Designing a minibinder against an archaeal DUF192 domain-containing protein

The target is a DUF192 domain-containing protein from Archaea, possibly a single domain of it: MIQNKTKNKILTDESKLLSNPWEQSKGLMFSKKKGDYGLIFDFGKERQVSLHMFFVFYSIDVLFLDSNKKVVDMKQGFKPFTTYTAKKRVKYVLELPNKVISLTNTSLGDLISIK

The starting binder is a helical minibinder of 94 residues: SRKTLKAAYRRALRDARKLRRQSGAAARILYAAYSLESFVLARRLGLDEETLERRRRTAERYLAKVEAEEETLTEEQREFVKRARETMDEVEAQ

Computed backbone of the complex, before any changes:
């Protein structure tokens, strides 16, 4: 479960922590759209991160978190076959279903809980 | 946009190069996937025929290599490779 503690909203009920290089590199490539499922990337320390949506055939929302799990950047409606580079150094990336950010009123500075 | 596509193309090539230095089936599968990505992007960018053919040959070569290793792959890896082959076939049929 991924929760926005600041807004007291559930972002997704189901989640997967991607802990090995295969899972992190594969991400959502060639996957089917799921309505209530989040991927958690943990890079171990804060770093510059760039994402791509190659071979992902649906839009998603993305949260970028610092080491305290505070939202420091967001990408809403991240489209297939595009890229995005986080505006801040981040330790975590959350790949979420499309529109979750708007539906939960998630904002920069919000604190996220990952269970 | 064309600027976004160029950045993605260069990233696919850089990521593929990083994977060449790694060992194991997962690295080879991802190399094939990024090679395929670079071919798709080269076509969308309208790059010259020499570049397109180089990207195509590289993608086909490495996809074929991982398919030849099918018996040593996990089920998840086999499915990923199958989807990559389907994508390659669709792209070449266009």
């Amino acid at each position: 479960m991924i929760q926005n503690k600041t807004k007291n909203k559930i972002l997704t009920d189901e989640s997967k922590l991607l802990s090995n290089p295969w899972e992190q590199s594969k991400g959502l490539m060639f996957s089917k759209k799921k309505g209530d499922y989040g991927l958690i990337f943990d890079f171990g320390k804060e770093r510059q991160v760039s994402l791509h949506m190659f071979f992902v055939f649906y839009s998603i929302d993305v949260l970028f978190l610092d080491s305290n799990k505070k939202v420091v950047d967001m990408k809403q409606g991240f489209k297939p076959f595009t890229t995005y580079t986080a505006k801040k150094r981040v330790k975590y990336v959350l790949e979420l279903p499309n529109k979750v950010i708007s539906l939960t009123n998630t904002s920069l500075g919000d604190l996220i809980s990952i269970k | 946009s064309r600027k976004t596509l160029k950045a993605a193309y260069r990233r696919a090539l850089r990521d593929a190069r990083k994977l060449r230095r790694q060992s194991g089936a997962a690295a080879r599968i991802l190399y094939a996937a990024y090679s395929l990505e670079s071919f798709v992007l080269a076509r969308r960018l309208g790059l010259d025929e020499e570049t397109l053919e180089r990207r195509r040959r590289t993608a086909e070569r490495y996809l074929a290599k991982v398919e030849a290793e099918e018996e040593t792959l996990t089920e998840e890896q086999r499915e990923f490779v199958k989807r990559a082959r389907e994508t390659m076939d669709e792209v070449e049929a266009q």

The site on the target is rich in aromatic side chains. Its loops supply Met29, Phe30, Phe54, Phe55, Phe57, Phe81 and Thr82. Trp22, Ser25 and Lys26 are helical, while Ser50, Leu51, His52 and Thr83 lie in strands.

Every structure and outcome here is computed, and none has been confirmed by experiment. Each round makes one change to the parent, meaning the best design so far.

1. Changing threonine 87 to tyrosine, in the binder's fourth helix, gives a stronger predicted binder than the starting design. The start has no reliable placement on the target, whereas Tyr87 settles against the target's Phe30, Phe55 and Phe57. An aromatic ring probably reaches and covers this hydrophobic cluster as a short threonine cannot. This variant becomes the parent.

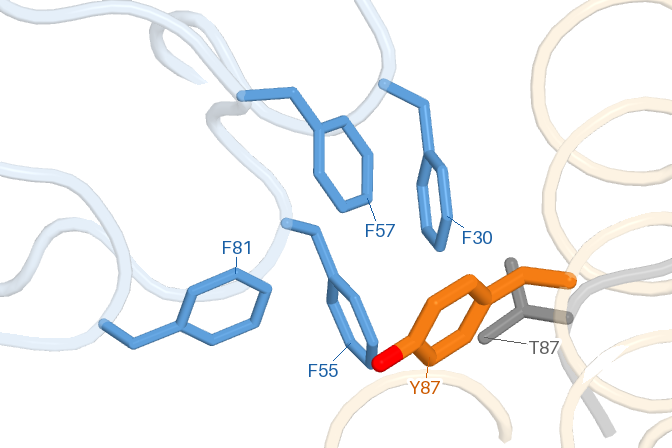
Threonine 87 to tyrosine, with the old side chain in gray, the new one in orange, and target residues Phe30, Phe55, Phe57 and Phe81 in blue. Each close-up shows one of several predicted models, with close polar atoms joined by dashes; the discussion ignores those that don't recur across predictions.

2. Think of alanine 7 to lysine, in the first helix, as neutral for predicted binding. Neither side chain keeps a consistent contact with the target, so the added charge seems to find no partner. The parent keeps Ala7.

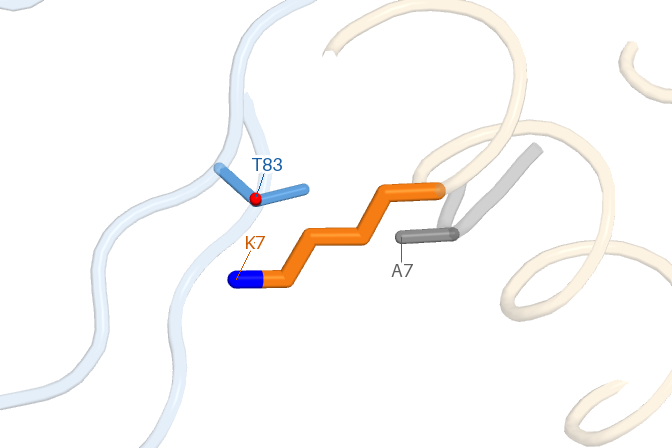
Alanine 7 to lysine, shown with target Thr83.

3. For leucine 30 to lysine, in the second helix, binding is expected to fall. Leu30 rests against the target's Trp22 and Ser25, and with lysine the binder's placement becomes uncertain. A charged group is likely a poor substitute for a hydrocarbon surface beside the tryptophan ring. Leu30 stays.

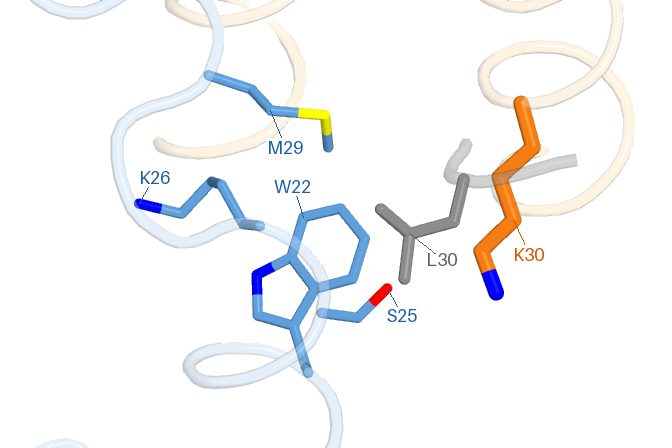
Leucine 30 to lysine, with target Trp22, Ser25, Lys26 and Met29.

4. According to the prediction, glutamate 76 to isoleucine, in the fourth helix, makes the binder worse at holding the target. Glu76 forms a hydrogen bond to target Trp22 and a salt bridge with target Lys26. Isoleucine's side chain can make neither, which may explain why no convincing bound arrangement emerges. The change is dropped.

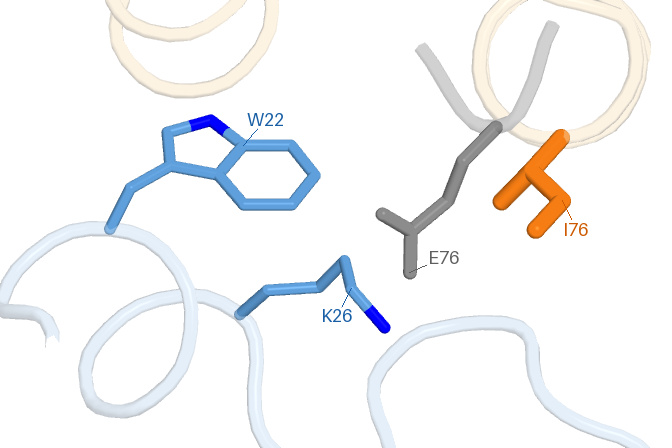
Glutamate 76 to isoleucine, with target Trp22 and Lys26.

5. The arginine 44 to alanine variant is no different from the parent in predicted binding. Arg44, in the second helix, lies against target Phe81, while alanine has no lasting contact. That packing apparently contributes little, a reminder that a residue can touch the target without being needed. The parent is unchanged.

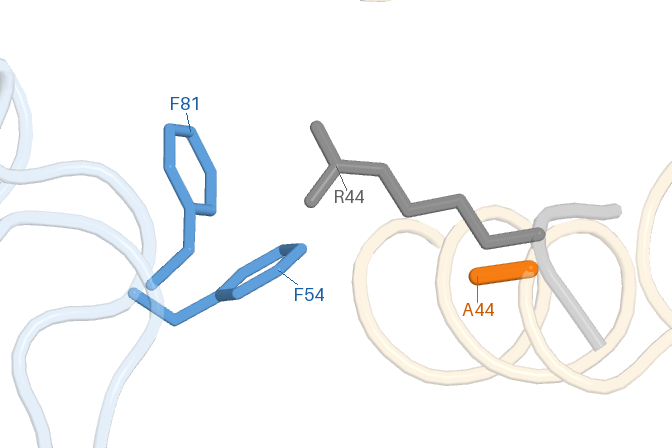
Arginine 44 to alanine, with target Phe54 and Phe81.

6. Think of arginine 44 to lysine as another neutral change in modelled binding. Lysine preserves the positive charge but also gives up the contact with target Phe81, supporting the view that this contact is dispensable. Arg44 remains.

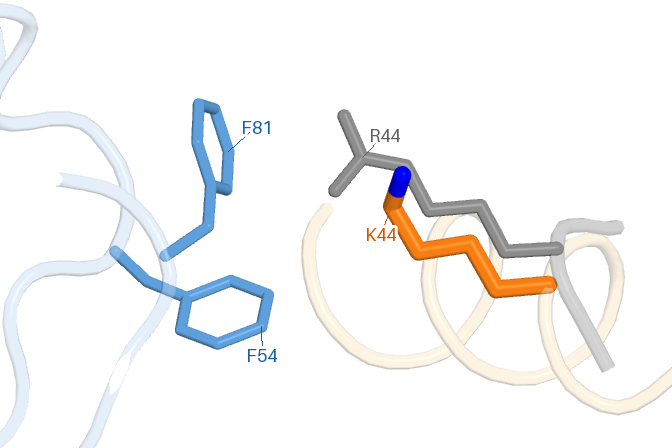
Arginine 44 to lysine, with target Phe54 and Phe81.

7. For arginine 83 to tyrosine, in the fourth helix, binding is expected to drop. Arg83 leans on the target's Phe30 and Lys32, despite sharing that lysine's positive charge. Tyrosine removes the like-charge pairing, yet the binder can no longer be placed with confidence. Perhaps a rigid ring fits this space less well than a flexible chain. The parent keeps Arg83.

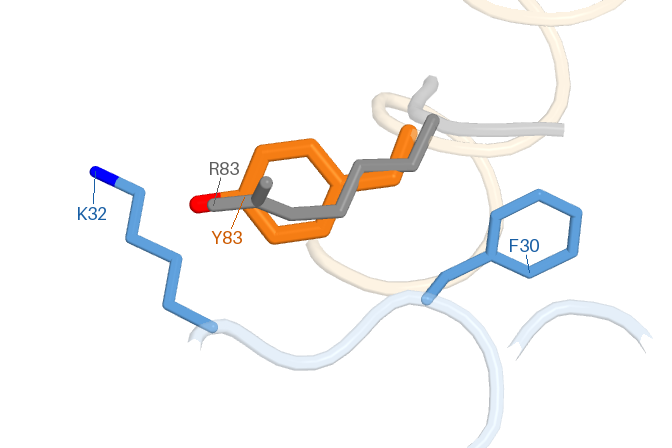
Arginine 83 to tyrosine, with target Phe30 and Lys32.

8. According to the prediction, arginine 83 to lysine leaves the binder no better or worse at holding the target. Lys83 still meets target Phe30 but no longer sits against target Lys32, and the binder's Tyr87 picks up a contact with target Phe81. Either long, flexible, positive side chain seems to serve here. The change is not carried forward.

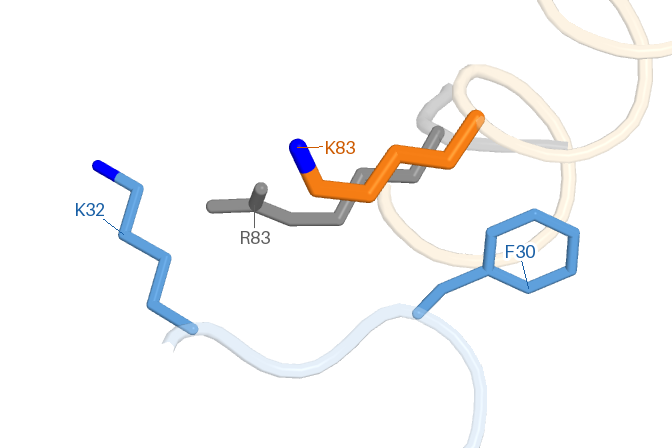
Arginine 83 to lysine, with target Phe30 and Lys32.

9. The glutamate 37 to arginine variant is computed to bind about as well as the parent. Glu37, in the second helix, touches the target's Phe54 and Phe55. Arginine keeps both contacts and adds packing and a hydrogen bond with target His52, while the binder's Val40 loses touch with target Phe54. The gains and loss may cancel, and the sign of the charge appears to matter little. The parent stands.

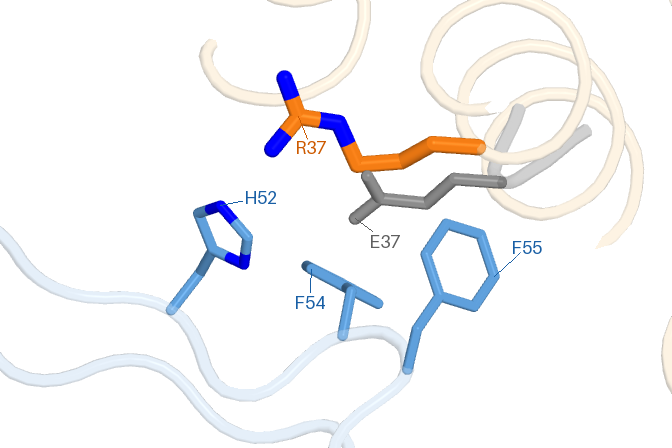
Glutamate 37 to arginine, with target His52, Phe54 and Phe55.

10. Think of glutamate 76 to arginine as a downgrade to predicted binding. The acidic group that engages the target's Trp22 and Lys26 is gone, and the variant has no well-defined position on the target. Reversing the charge plausibly turns attraction to that lysine into repulsion. The change is discarded.

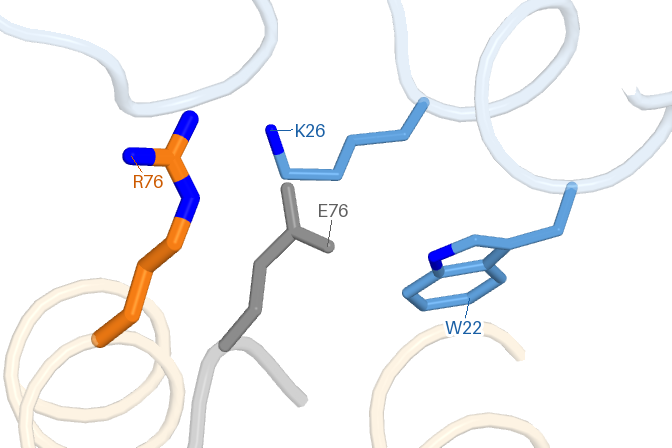
Glutamate 76 to arginine, with target Trp22 and Lys26.

11. For leucine 36 to methionine, in the second helix, binding is expected to hold. Both side chains sit against target Phe55, and being hydrophobic and similar in size, they probably do the same job. Leu36 stays.

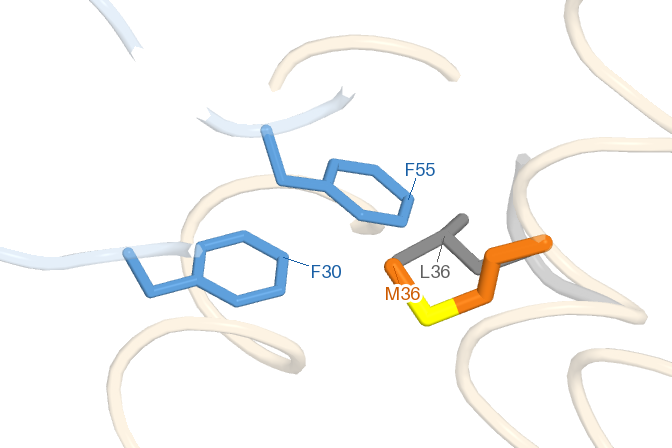
Leucine 36 to methionine, with target Phe30 and Phe55.

12. According to the prediction, tyrosine 87 to tryptophan weakens the binder's hold. Tyr87 fits against the target's Phe30, Phe55 and Phe57, but tryptophan yields no trustworthy complex. Being aromatic is apparently not enough: threonine may be too small for this cluster, and the double ring too bulky. Tyr87 is retained.

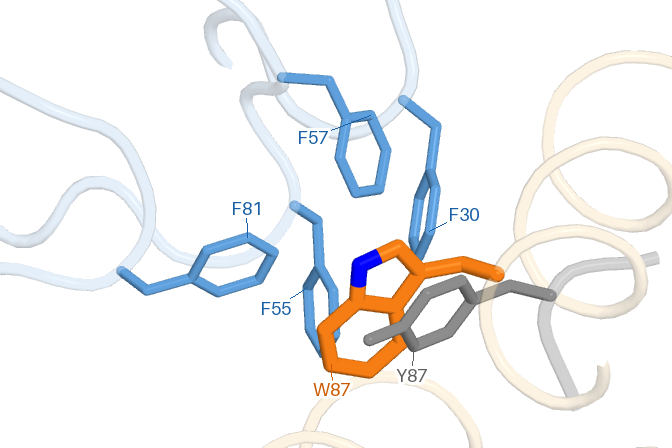
Tyrosine 87 to tryptophan, with target Phe30, Phe55, Phe57 and Phe81.

13. The tyrosine 34 to asparagine variant roughly matches the parent in predicted binding. Tyr34, in the second helix, makes a hydrogen bond to target His52, whereas the shorter asparagine has no persistent contact. The bond seems to add little, perhaps because water can satisfy the same groups. The parent keeps Tyr34.

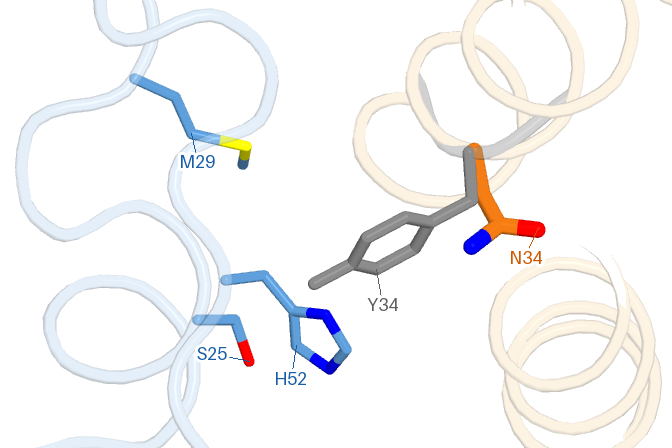
Tyrosine 34 to asparagine, with target Ser25, Met29 and His52.

14. Think of glutamate 76 to aspartate as an upgrade to predicted binding. Aspartate preserves the hydrogen bond to target Trp22 and the salt bridge with target Lys26, though it loses glutamate's packing against that lysine. The contacts alone do not explain the gain, but a shorter acid may give up less freedom in making the same polar interactions. This variant, carrying Asp76 and Tyr87, becomes the parent.

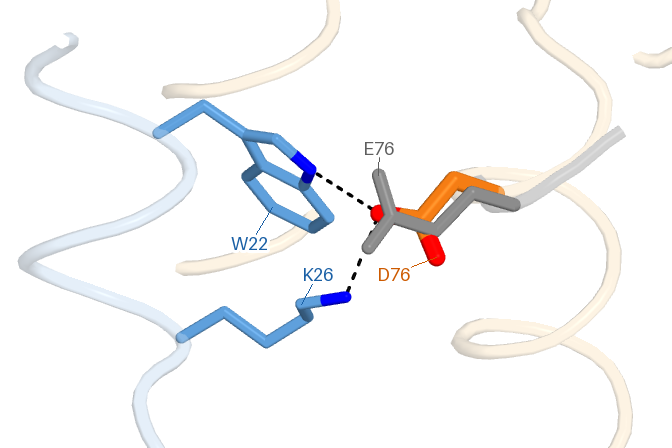
Glutamate 76 to aspartate, with target Trp22 and Lys26.

15. For aspartate 76 to leucine, binding is expected to fall sharply. Leucine resembles aspartate in shape but cannot reproduce its bonds to the target's Trp22 and Lys26, and the binder is left without a dependable placement. Together with isoleucine and arginine, this points to the acidic group as what matters here. Asp76 stays.

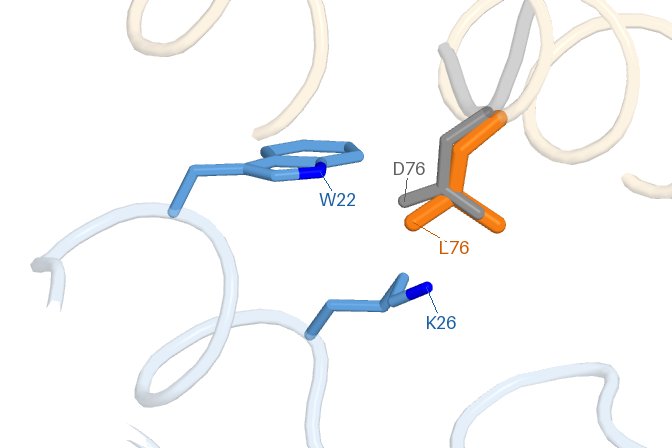
Aspartate 76 to leucine, with the variant laid onto the parent's pose beside target Trp22 and Lys26.

16. According to the prediction, glutamate 37 to alanine makes the binder far better at holding the target. Ala37 still touches the target's Phe54 and Phe55. Elsewhere, the binder's Thr4 now meets target Thr82, and its Arg11 gains a hydrogen bond to target Ser50 and packing against target Phe54, while its Ala26 loses contact with target Trp22. Since glutamate and arginine fare alike, a long charged chain of either sign probably suits these rings poorly. A small nonpolar one may let the first helix settle closer. The change is kept.

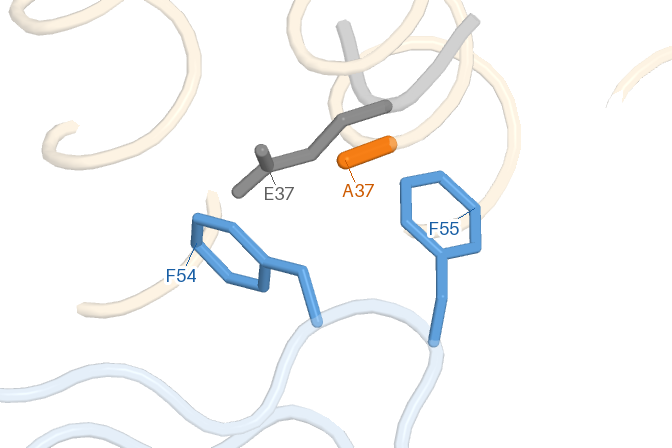
Glutamate 37 to alanine, with target Phe54 and Phe55.

The best design combines Ala37, Asp76 and Tyr87. It has a confidently modelled interface and is predicted to bind far better than the start.

Its sequence is: SRKTLKAAYRRALRDARKLRRQSGAAARILYAAYSLASFVLARRLGLDEETLERRRRTAERYLAKVEAEEETLTEDQREFVKRAREYMDEVEAQ

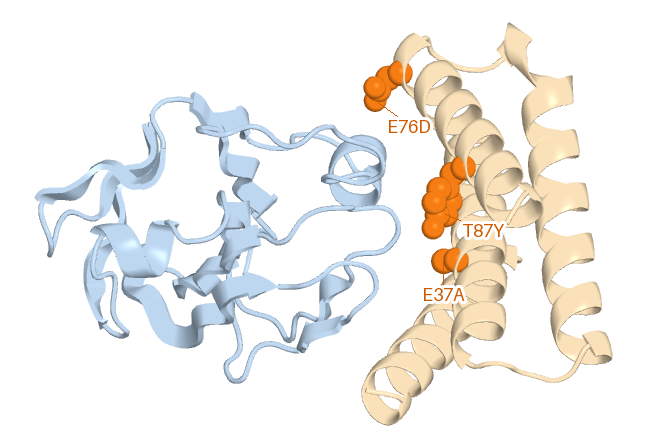
The whole final complex, with the target in pale blue, the binder in pale orange, and side chains that differ from the start as orange spheres.

The predictions favor a binder that covers this target's aromatic surface with side chains of well-matched size. That means tyrosine at binder position 87 against the target's Phe30, Phe55, Phe57 and Phe81, a small nonpolar residue at 37 against target Phe54 and Phe55, and a hydrophobic one such as leucine at 30 beside target Trp22. They also favor an acid at 76, preferably aspartate, to engage target Trp22 and Lys26, and arginine or lysine at 83 along target Phe30. The binder's Arg11 and Phe80 make broad contacts too, although no round tests their importance.

Binder positions 7, 34, 36 and 44 tolerate the changes tried without benefiting from them. The choices to avoid, as far as the predictions go, are a hydrophobic or positive residue at 76, lysine at 30, tyrosine at 83, threonine or tryptophan at 87, and a long charged side chain at 37.